How can a small protein grip a surface where hydrophobic helix side chains lie beside polar loops and exposed backbone? That is the problem posed by this site on a transporter substrate-binding domain-containing protein from unclassified Moorena. A binder must cover nonpolar groups while making up for the hydrogen bonds that buried polar groups lose with water.

The target sequence is: MECGPNTIRSEIDGIKFSTPFFITGTHFLVDSKQPRVFNRYESLDSLKIGVLPSSLTERFIDQTYPNAQKIVFPGDIGRSQGVKALVNSDIDAFASDGILLIGEVARQGLSSSQYTLSPYQPLTCDFYGMILPKHDPQWQRIVNSFIEGEKAKEIWGGWFTNLFPYVLLNLEYCIDK

The starting minibinder, 79 residues long, is: ESLMSANAKVKLYLLLNKYRDIIYEFNKTKSKSRKKYLKKKAEIVVKEYKEAIKDVDEKDRPPFLKDLKEMQETVKGLN

Folding the sequences together gives this model.
Amino acid sequence: MECGPNTIRSEIDGIKFSTPFFITGTHFLVDSKQPRVFNRYESLDSLKIGVLPSSLTERFIDQTYPNAQKIVFPGDIGRSQGVKALVNSDIDAFASDGILLIGEVARQGLSSSQYTLSPYQPLTCDFYGMILPKHDPQWQRIVNSFIEGEKAKEIWGGWFTNLFPYVLLNLEYCIDK
Amino acid sequence: ESLMSANAKVKLYLLLNKYRDIIYEFNKTKSKSRKKYLKKKAEIVVKEYKEAIKDVDEKDRPPFLKDLKEMQETVKGLN
């Protein structure tokens, strides 16, 4: 089983997906003392951009900002270390999934007026679910049973309620564009 | 912390981020009609921010009220 960012695609892909968890997209977490809003069109040549390795966000940064100075934060605590590096001014922005950035700002007790998402609307639209092997229906049933189970629904329900405004933002932006 | 208050804090964070995007665009454009539109858009966001504070637990409101006052002063001065 692969856990992590998996883009849900059309039926043409031939891949079976689990029940979707959430929708998110790429933002930069920035220190608001810098008035600059990041976007697809402006160069980031002079900036240090933190990313997690082997992520959809890293691929997006490589494709969109090939001349940015990329700083990679590997490992299970990479997001935490990247956000700390931003707070310490060791990097200029940390690029990651907006929903996880909102959570990390809260988890570290950071000032929401000082550490903001840029841009407000996500730069990418990512639908998260698990990729399931086509040829293992027993495994598919195990994974879906866990996702749909009572414990997962409790976690998902509480999490979804707190982050509902962000989920609505992504739904409106990514679906209705 | 109440569920309503936690939800409101995320909403306030997103409204602040939207406000910053609007101010940045306002400062970059040279078009007078675009500036006028963006100022009105910022005024709407600030009003939404003020209303959302009402859903935050009273003990937690002070930093949001400070941010609200700063946004109101900035928007009033946009030309």
């Amino acid at each position: 089983m692969e856990c992590g960012p998996n883009t849900i695609r059309s039926e043409i892909d031939g891949i079976k997906f689990s029940t979707p968890f959430f929708i998110t997209g790429t933002h930069f977490l920035v220190d608001s003392k810098q008035p600059r809003v990041f976007n697809r069109y402006e160069s980031l040549d002079s900036l240090k951009i933190g990313v997690l390795p082997s992520s959809l966000t890293e691929r997006f940064i490589d494709q969109t900002y090939p001349n940015a100075q990329k700083i990679v934060f590997p490992g299970d605590i990479g997001r935490s270390q990247g956000v700390k590096a931003l707070v310490n001014s060791d990097i200029d922005a940390f690029a990651s999934d907006g929903i996880l950035l909102i959570g990390e700002v809260a988890r570290q007790g950071l000032s929401s007026s000082q550490y903001t998402l840029s841009p407000y609307q996500p730069l990418t639209c990512d639908f998260y679910g698990m990729i399931l092997p086509k040829h293992d229906p027993q495994w598919q049933r195990i994974v879906n049973s866990f996702i749909e189970g009572e414990k997962a629904k409790e976690i998902w329900g509480g999490w979804f309620t707190n982050l509902f405004p962000y989920v609505l933002l992504n739904l409106e932006y990514c679906i209705d564009k | 912390e109440s569920l309503m208050s936690a939800n409101a804090k995320v909403k306030l964070y997103l409204l602040l981020n939207k406000y910053r995007d609007i101010i940045y665009e306002f400062n970059k454009t040279k078009s007078k009609s675009r500036k006028k539109y963006l100022k009105k858009k910022a005024e709407i966001v600030v009003k939404e921010y003020k209303e959302a504070i009402k859903d935050v637990d009273e003990k937690d409101r002070p930093p949001f009220l400070k941010d609200l006052k700063e946004m109101q002063e900035t928007v009033k001065g946009l030309n």

Every structure and binding outcome here is predicted by computation, and none is measured. Each step compares a variant with the current lead, initially the starting design, which meets the target through its first helix.

Binder Arg20, in that helix, lies against target Ser32 and Thr116, hydrogen-bonding to Thr116 and the Gln34 backbone. How does Arg20→Gln alter the way the binder recognises the target?

Predicted recognition worsens greatly, and the variant has no reliable placement. Glutamine is shorter and uncharged, so it probably cannot bridge the target's loop and strand as arginine does.

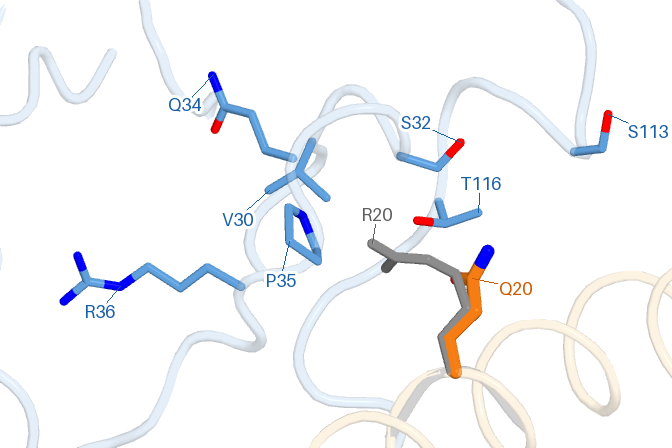
Arg20→Gln is laid onto the earlier pose, with the old side chain gray, the new one orange, and target residues including Ser32, Gln34 and Thr116 blue. Here and below, any dashes link polar atoms that lie close in one sampled model; some don't hold up in repeat predictions, and the text doesn't count them.

Binder Asn17, mid-helix, touches target Thr116, Leu117 and Tyr120 and hydrogen-bonds to the Leu117 backbone. Does the Asn17→Ser variant bind more tightly or more loosely than the current lead?

Far more tightly, by prediction, and Ser17 is carried forward. Serine hydrogen-bonds to the backbones of both Leu117 and Tyr120, while binder Tyr24 gains contact with target Glu42. The small hydroxyl side chain likely fits this stretch of backbone better than the bulkier amide.

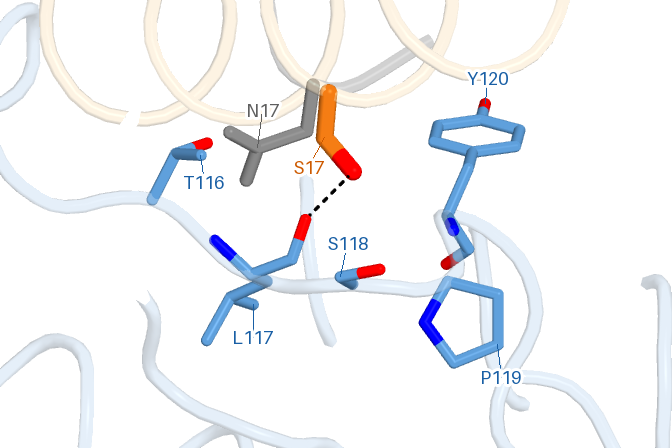
Asn17→Ser is shown with target Thr116 through Tyr120.

Binder Val10 sits against target Ile102, Leu163 and Pro165, while binder Arg20 hydrogen-bonds to the backbones of target Ser32 and Gln34. Do Val10→Arg and Arg20→Ala together bring about stronger binding?

No, predicted binding weakens sharply, and no dependable complex emerges. A charge enters a hydrophobic patch and the loop loses its partner; either could be responsible.

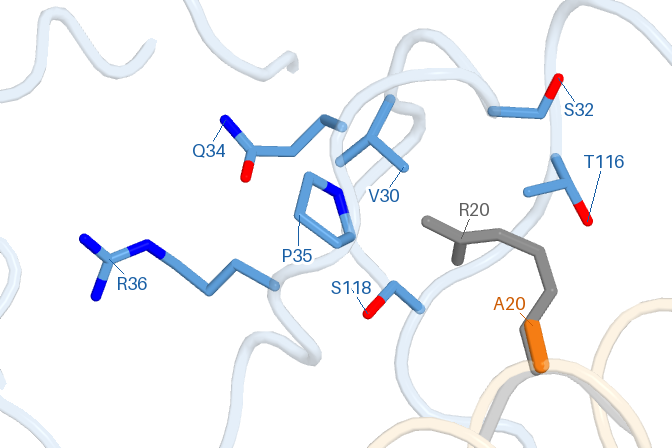
Arg20→Ala is laid onto the earlier pose near target Ser32, Gln34 and Thr116.

Binder Phe64, in the third helix, only grazes target Ser112. How does Phe64→Tyr alter recognition?

Modelled recognition improves, and Tyr64 joins the current lead. It too merely brushes Ser112. Binder Leu16 gains contact with target Thr116 and binder Arg20 a hydrogen bond to it, while binder Ser17 loses its bond to target Tyr120. A hydroxyl may suit this polar edge, but the contacts offer no clear explanation.

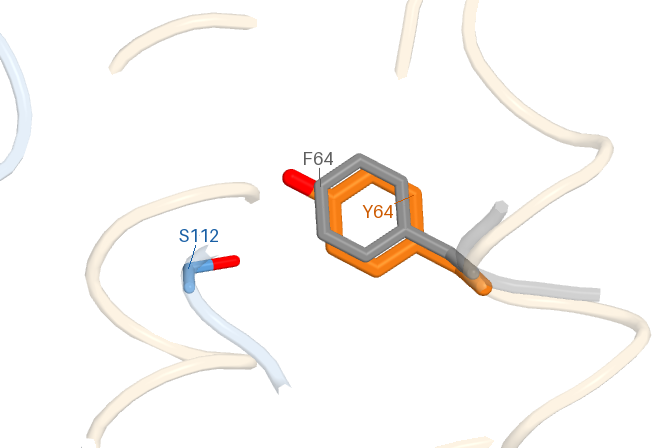
Phe64→Tyr is shown beside target Ser112.

Binder Val10 touches target Leu163 and Pro165. Farther along the helix, Tyr24 rests on target Arg36 and Val37 and hydrogen-bonds to Glu42. With Val10→Met and Tyr24→Ile, is binding tighter or looser?

Much looser, in the prediction. Met10 meets target Ile102, Pro165 and Tyr166, while Ile24 meets Pro35, Arg36 and Val37 but not Glu42. Binder Leu16, Ser17 and Arg20 each lose an interaction, though Ser17 also gains one. The helix may sit differently, but neither substitution can be blamed alone.

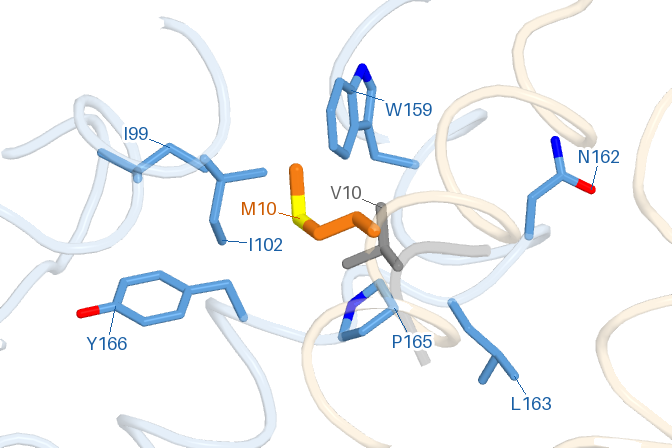
Val10→Met is shown among target Ile102, Leu163, Pro165 and Tyr166.

Binder Leu14, in the first helix, nestles against target Tyr120, Pro165 and Tyr166. Does Leu14→Val bring about stronger binding than that of the current lead?

No, computed binding weakens greatly. Valine touches target Tyr166 and Leu169 but loses Tyr120 and Pro165, suggesting that it lacks the reach and shape to fit among these rings.

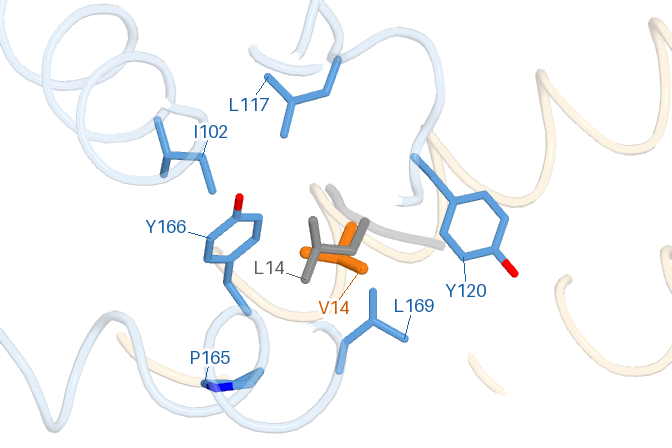
Leu14→Val is shown with target Tyr120, Pro165, Tyr166 and Leu169.

Binder Asp21, two turns along, contacts target Val37, Pro119 and Tyr120 and hydrogen-bonds to the Tyr120 backbone. What does Asp21→Tyr do to recognition?

Predicted recognition becomes far worse, with no trustworthy bound arrangement. The large ring probably crowds this loop and cannot replace the short carboxylate as a hydrogen-bond partner.

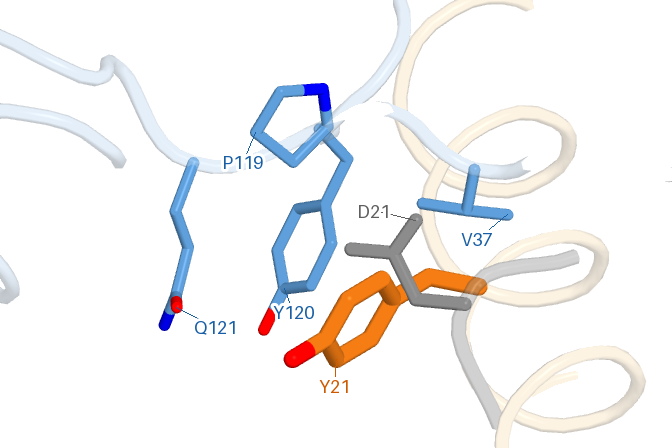
Asp21→Tyr is laid onto the earlier pose near target Val37, Pro119 and Tyr120.

Binder Asp67, in the third helix, makes only glancing contact with target Ser113. Does the Asp67→Leu variant hold the target more tightly or more loosely?

More loosely, as modelled. Leucine settles against Ser113, while binder Val10 loses target Leu163. These contacts do not settle the cause, though a hydrophobic side chain may be ill suited to this polar rim.

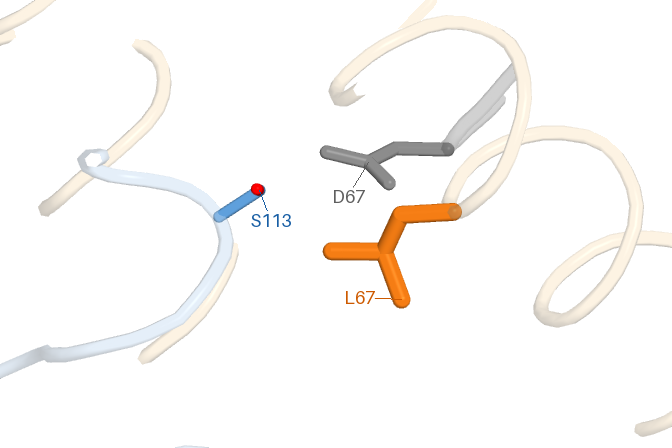
Asp67→Leu is shown beside target Ser113.

Binder Leu14 still lies against target Tyr120, Pro165 and Tyr166. Does Leu14→Phe strengthen binding?

No, binding is predicted to be far weaker, and the binder cannot be placed with confidence. The rigid ring is probably too bulky. Taken with valine, this suggests that hydrophobicity alone is insufficient here.

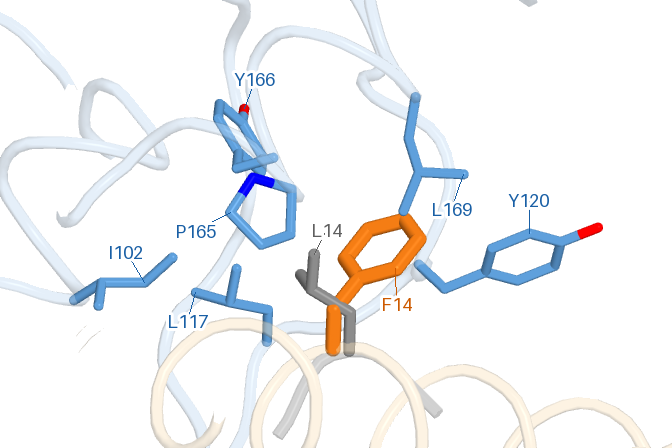
Leu14→Phe is laid onto the earlier pose near target Tyr120, Pro165 and Tyr166.

Isoleucine has the same volume as the binder leucine touching those three target rings. How does Leu14→Ile alter recognition?

Computed recognition worsens, though less than with valine or phenylalanine. Like valine, isoleucine meets target Tyr166 and Leu169 and misses Tyr120 and Pro165. Both branch next to the backbone, so leucine's more distant branch point probably matters alongside its size.

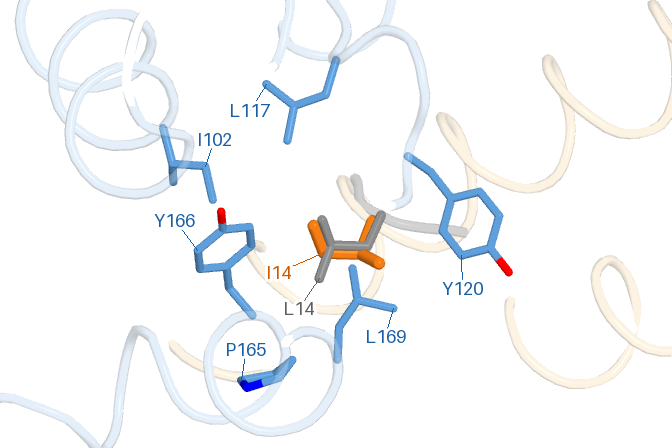
Leu14→Ile is shown with target Tyr120, Pro165, Tyr166 and Leu169.

Binder Tyr24 lies across target Arg36, Val37 and Glu42, hydrogen-bonding to the glutamate. Does the Tyr24→Trp variant bind more tightly or more loosely?

Neither; it is predicted to bind about as well, and tyrosine stays. Tryptophan covers target Pro35, Arg36 and Val37 without the Glu42 bond. That bond may be dispensable, or the broader ring may compensate for it.

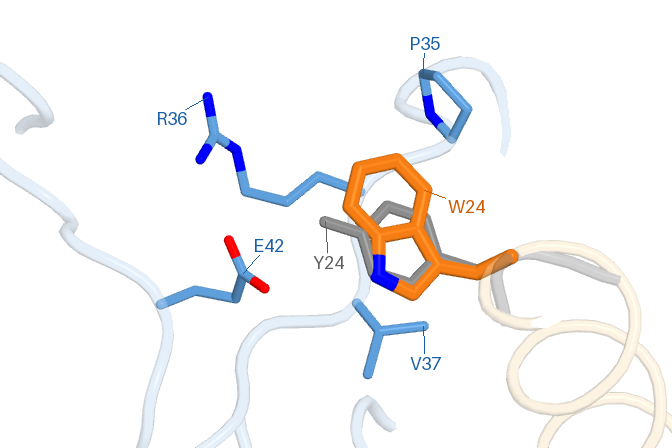
Tyr24→Trp is shown with target Pro35, Arg36, Val37 and Glu42.

In the binder's first helix, Asn7 touches target Pro165 and hydrogen-bonds to the Thr161 backbone. Binder Tyr13 contacts target Ile102, Ser112 and Tyr115 through Leu117, bonding to the Tyr115 backbone. Do Asn7→Gln and Tyr13→Met bring about stronger binding?

Yes, stronger binding is predicted, and both are carried forward. Gln7 keeps asparagine's interactions and adds packing against Thr161. Met13 touches target Val105, Ser112 and Thr116, with a backbone hydrogen bond to Thr116. Among other shifts, binder Lys9 and Ser17 gain hydrogen bonds to target Ser112 and Tyr120 respectively, while binder Arg20 loses its bond to Thr116. More flexible side chains may let the helix settle better, but their contributions cannot be separated.

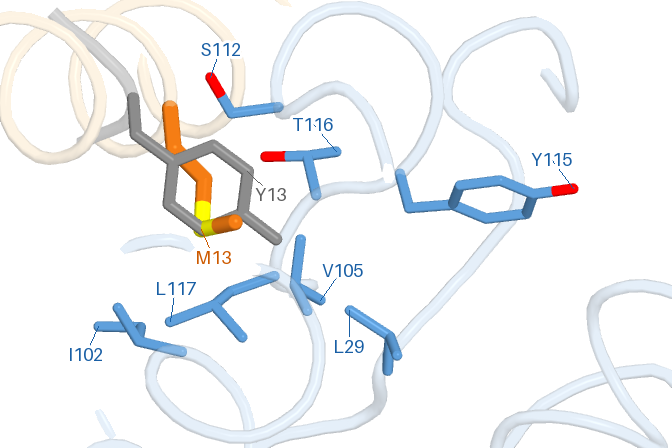
Tyr13→Met is shown among target Ile102, Val105, Ser112, Tyr115 and Thr116.

Binder Leu3, near the start of the first helix, touches target Thr161, and binder Lys18 leans on target Tyr120. How do Leu3→Ile and Lys18→Phe alter recognition?

Predicted recognition is essentially unchanged, and neither is kept. Each new residue retains the same partner, although binder Gln7 loses target Pro165. Both positions seem tolerant, unless opposing effects cancel.

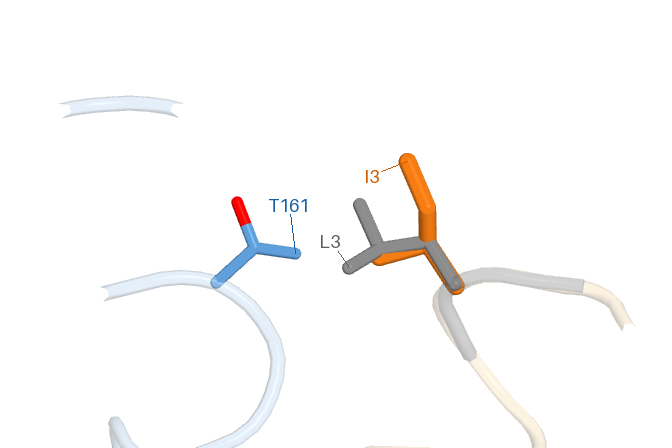
Leu3→Ile is shown beside target Thr161.

Binder Tyr49, in the second helix, has no consistent contact with the target. Is binding tighter or looser with Tyr49→Glu?

Neither; modelled binding is about the same, and the current lead stands. Glutamate also makes no lasting contact, which likely explains the result. A salt bridge between binder Asp67 and target Lys33 disappears without evident cost.

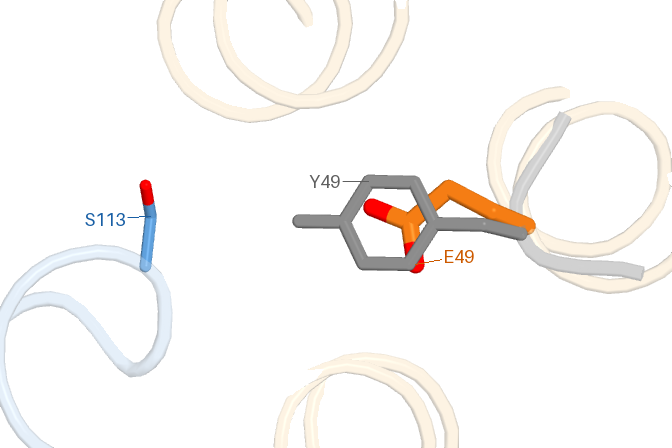
Tyr49→Glu is shown with target Ser113.

Binder Leu3 has target Thr161 as its only partner. Does Leu3→Phe bring about stronger binding?

No; expected binding roughly matches the current lead, so leucine stays. Phenylalanine touches the same threonine, suggesting that extra bulk finds little more to cover at this edge.

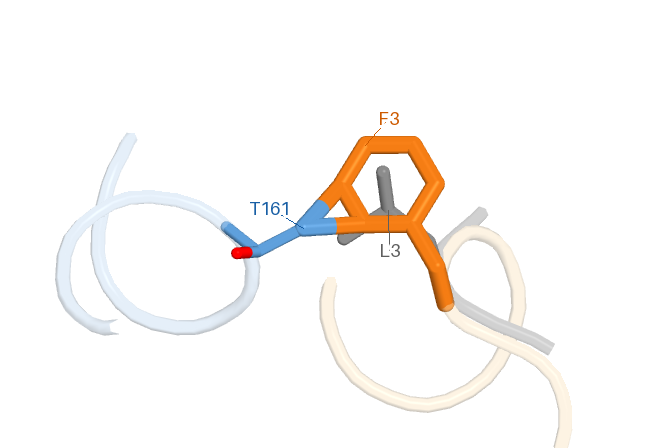
Leu3→Phe is shown beside target Thr161.

The best design overall carries Asn7→Gln, Tyr13→Met, Asn17→Ser and Phe64→Tyr. It is predicted to bind far better than the start, with a confidently modelled interface.

Its sequence is: ESLMSAQAKVKLMLLLSKYRDIIYEFNKTKSKSRKKYLKKKAEIVVKEYKEAIKDVDEKDRPPYLKDLKEMQETVKGLN

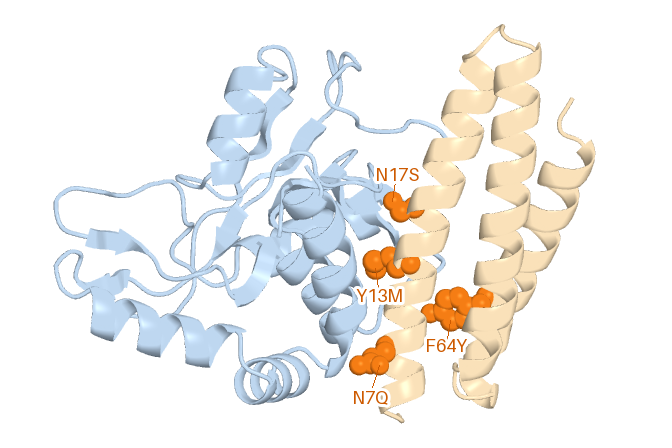
The final complex shows the target in pale blue and the binder in pale orange, with side chains that differ from the start as orange spheres.

What, then, does this target want? The predictions favor one helix carrying most of the interface, with hydrophobic and polar stretches matched to the site. Binder Val10 and Leu14 cover the patch around target Pro165, and leucine is preferred at 14 over every alternative tried. The polar stretch favors a small Ser17, a long, positively charged Arg20 and a short, acidic Asp21, all hydrogen-bonding to target backbone. Gln7 and Met13 are favored as a pair, tyrosine or tryptophan serves at 24, and the third helix does better with Tyr64 and Asp67 at the polar rim. Binder positions 3 and 49, and possibly 18, allow some freedom.

The predictions argue against shortening binder Arg20, placing a bulky ring at 14 or 21, branching next to the backbone at 14, or putting leucine at 67. Long side chains at 10 are also suspect, though they appear only alongside other substitutions.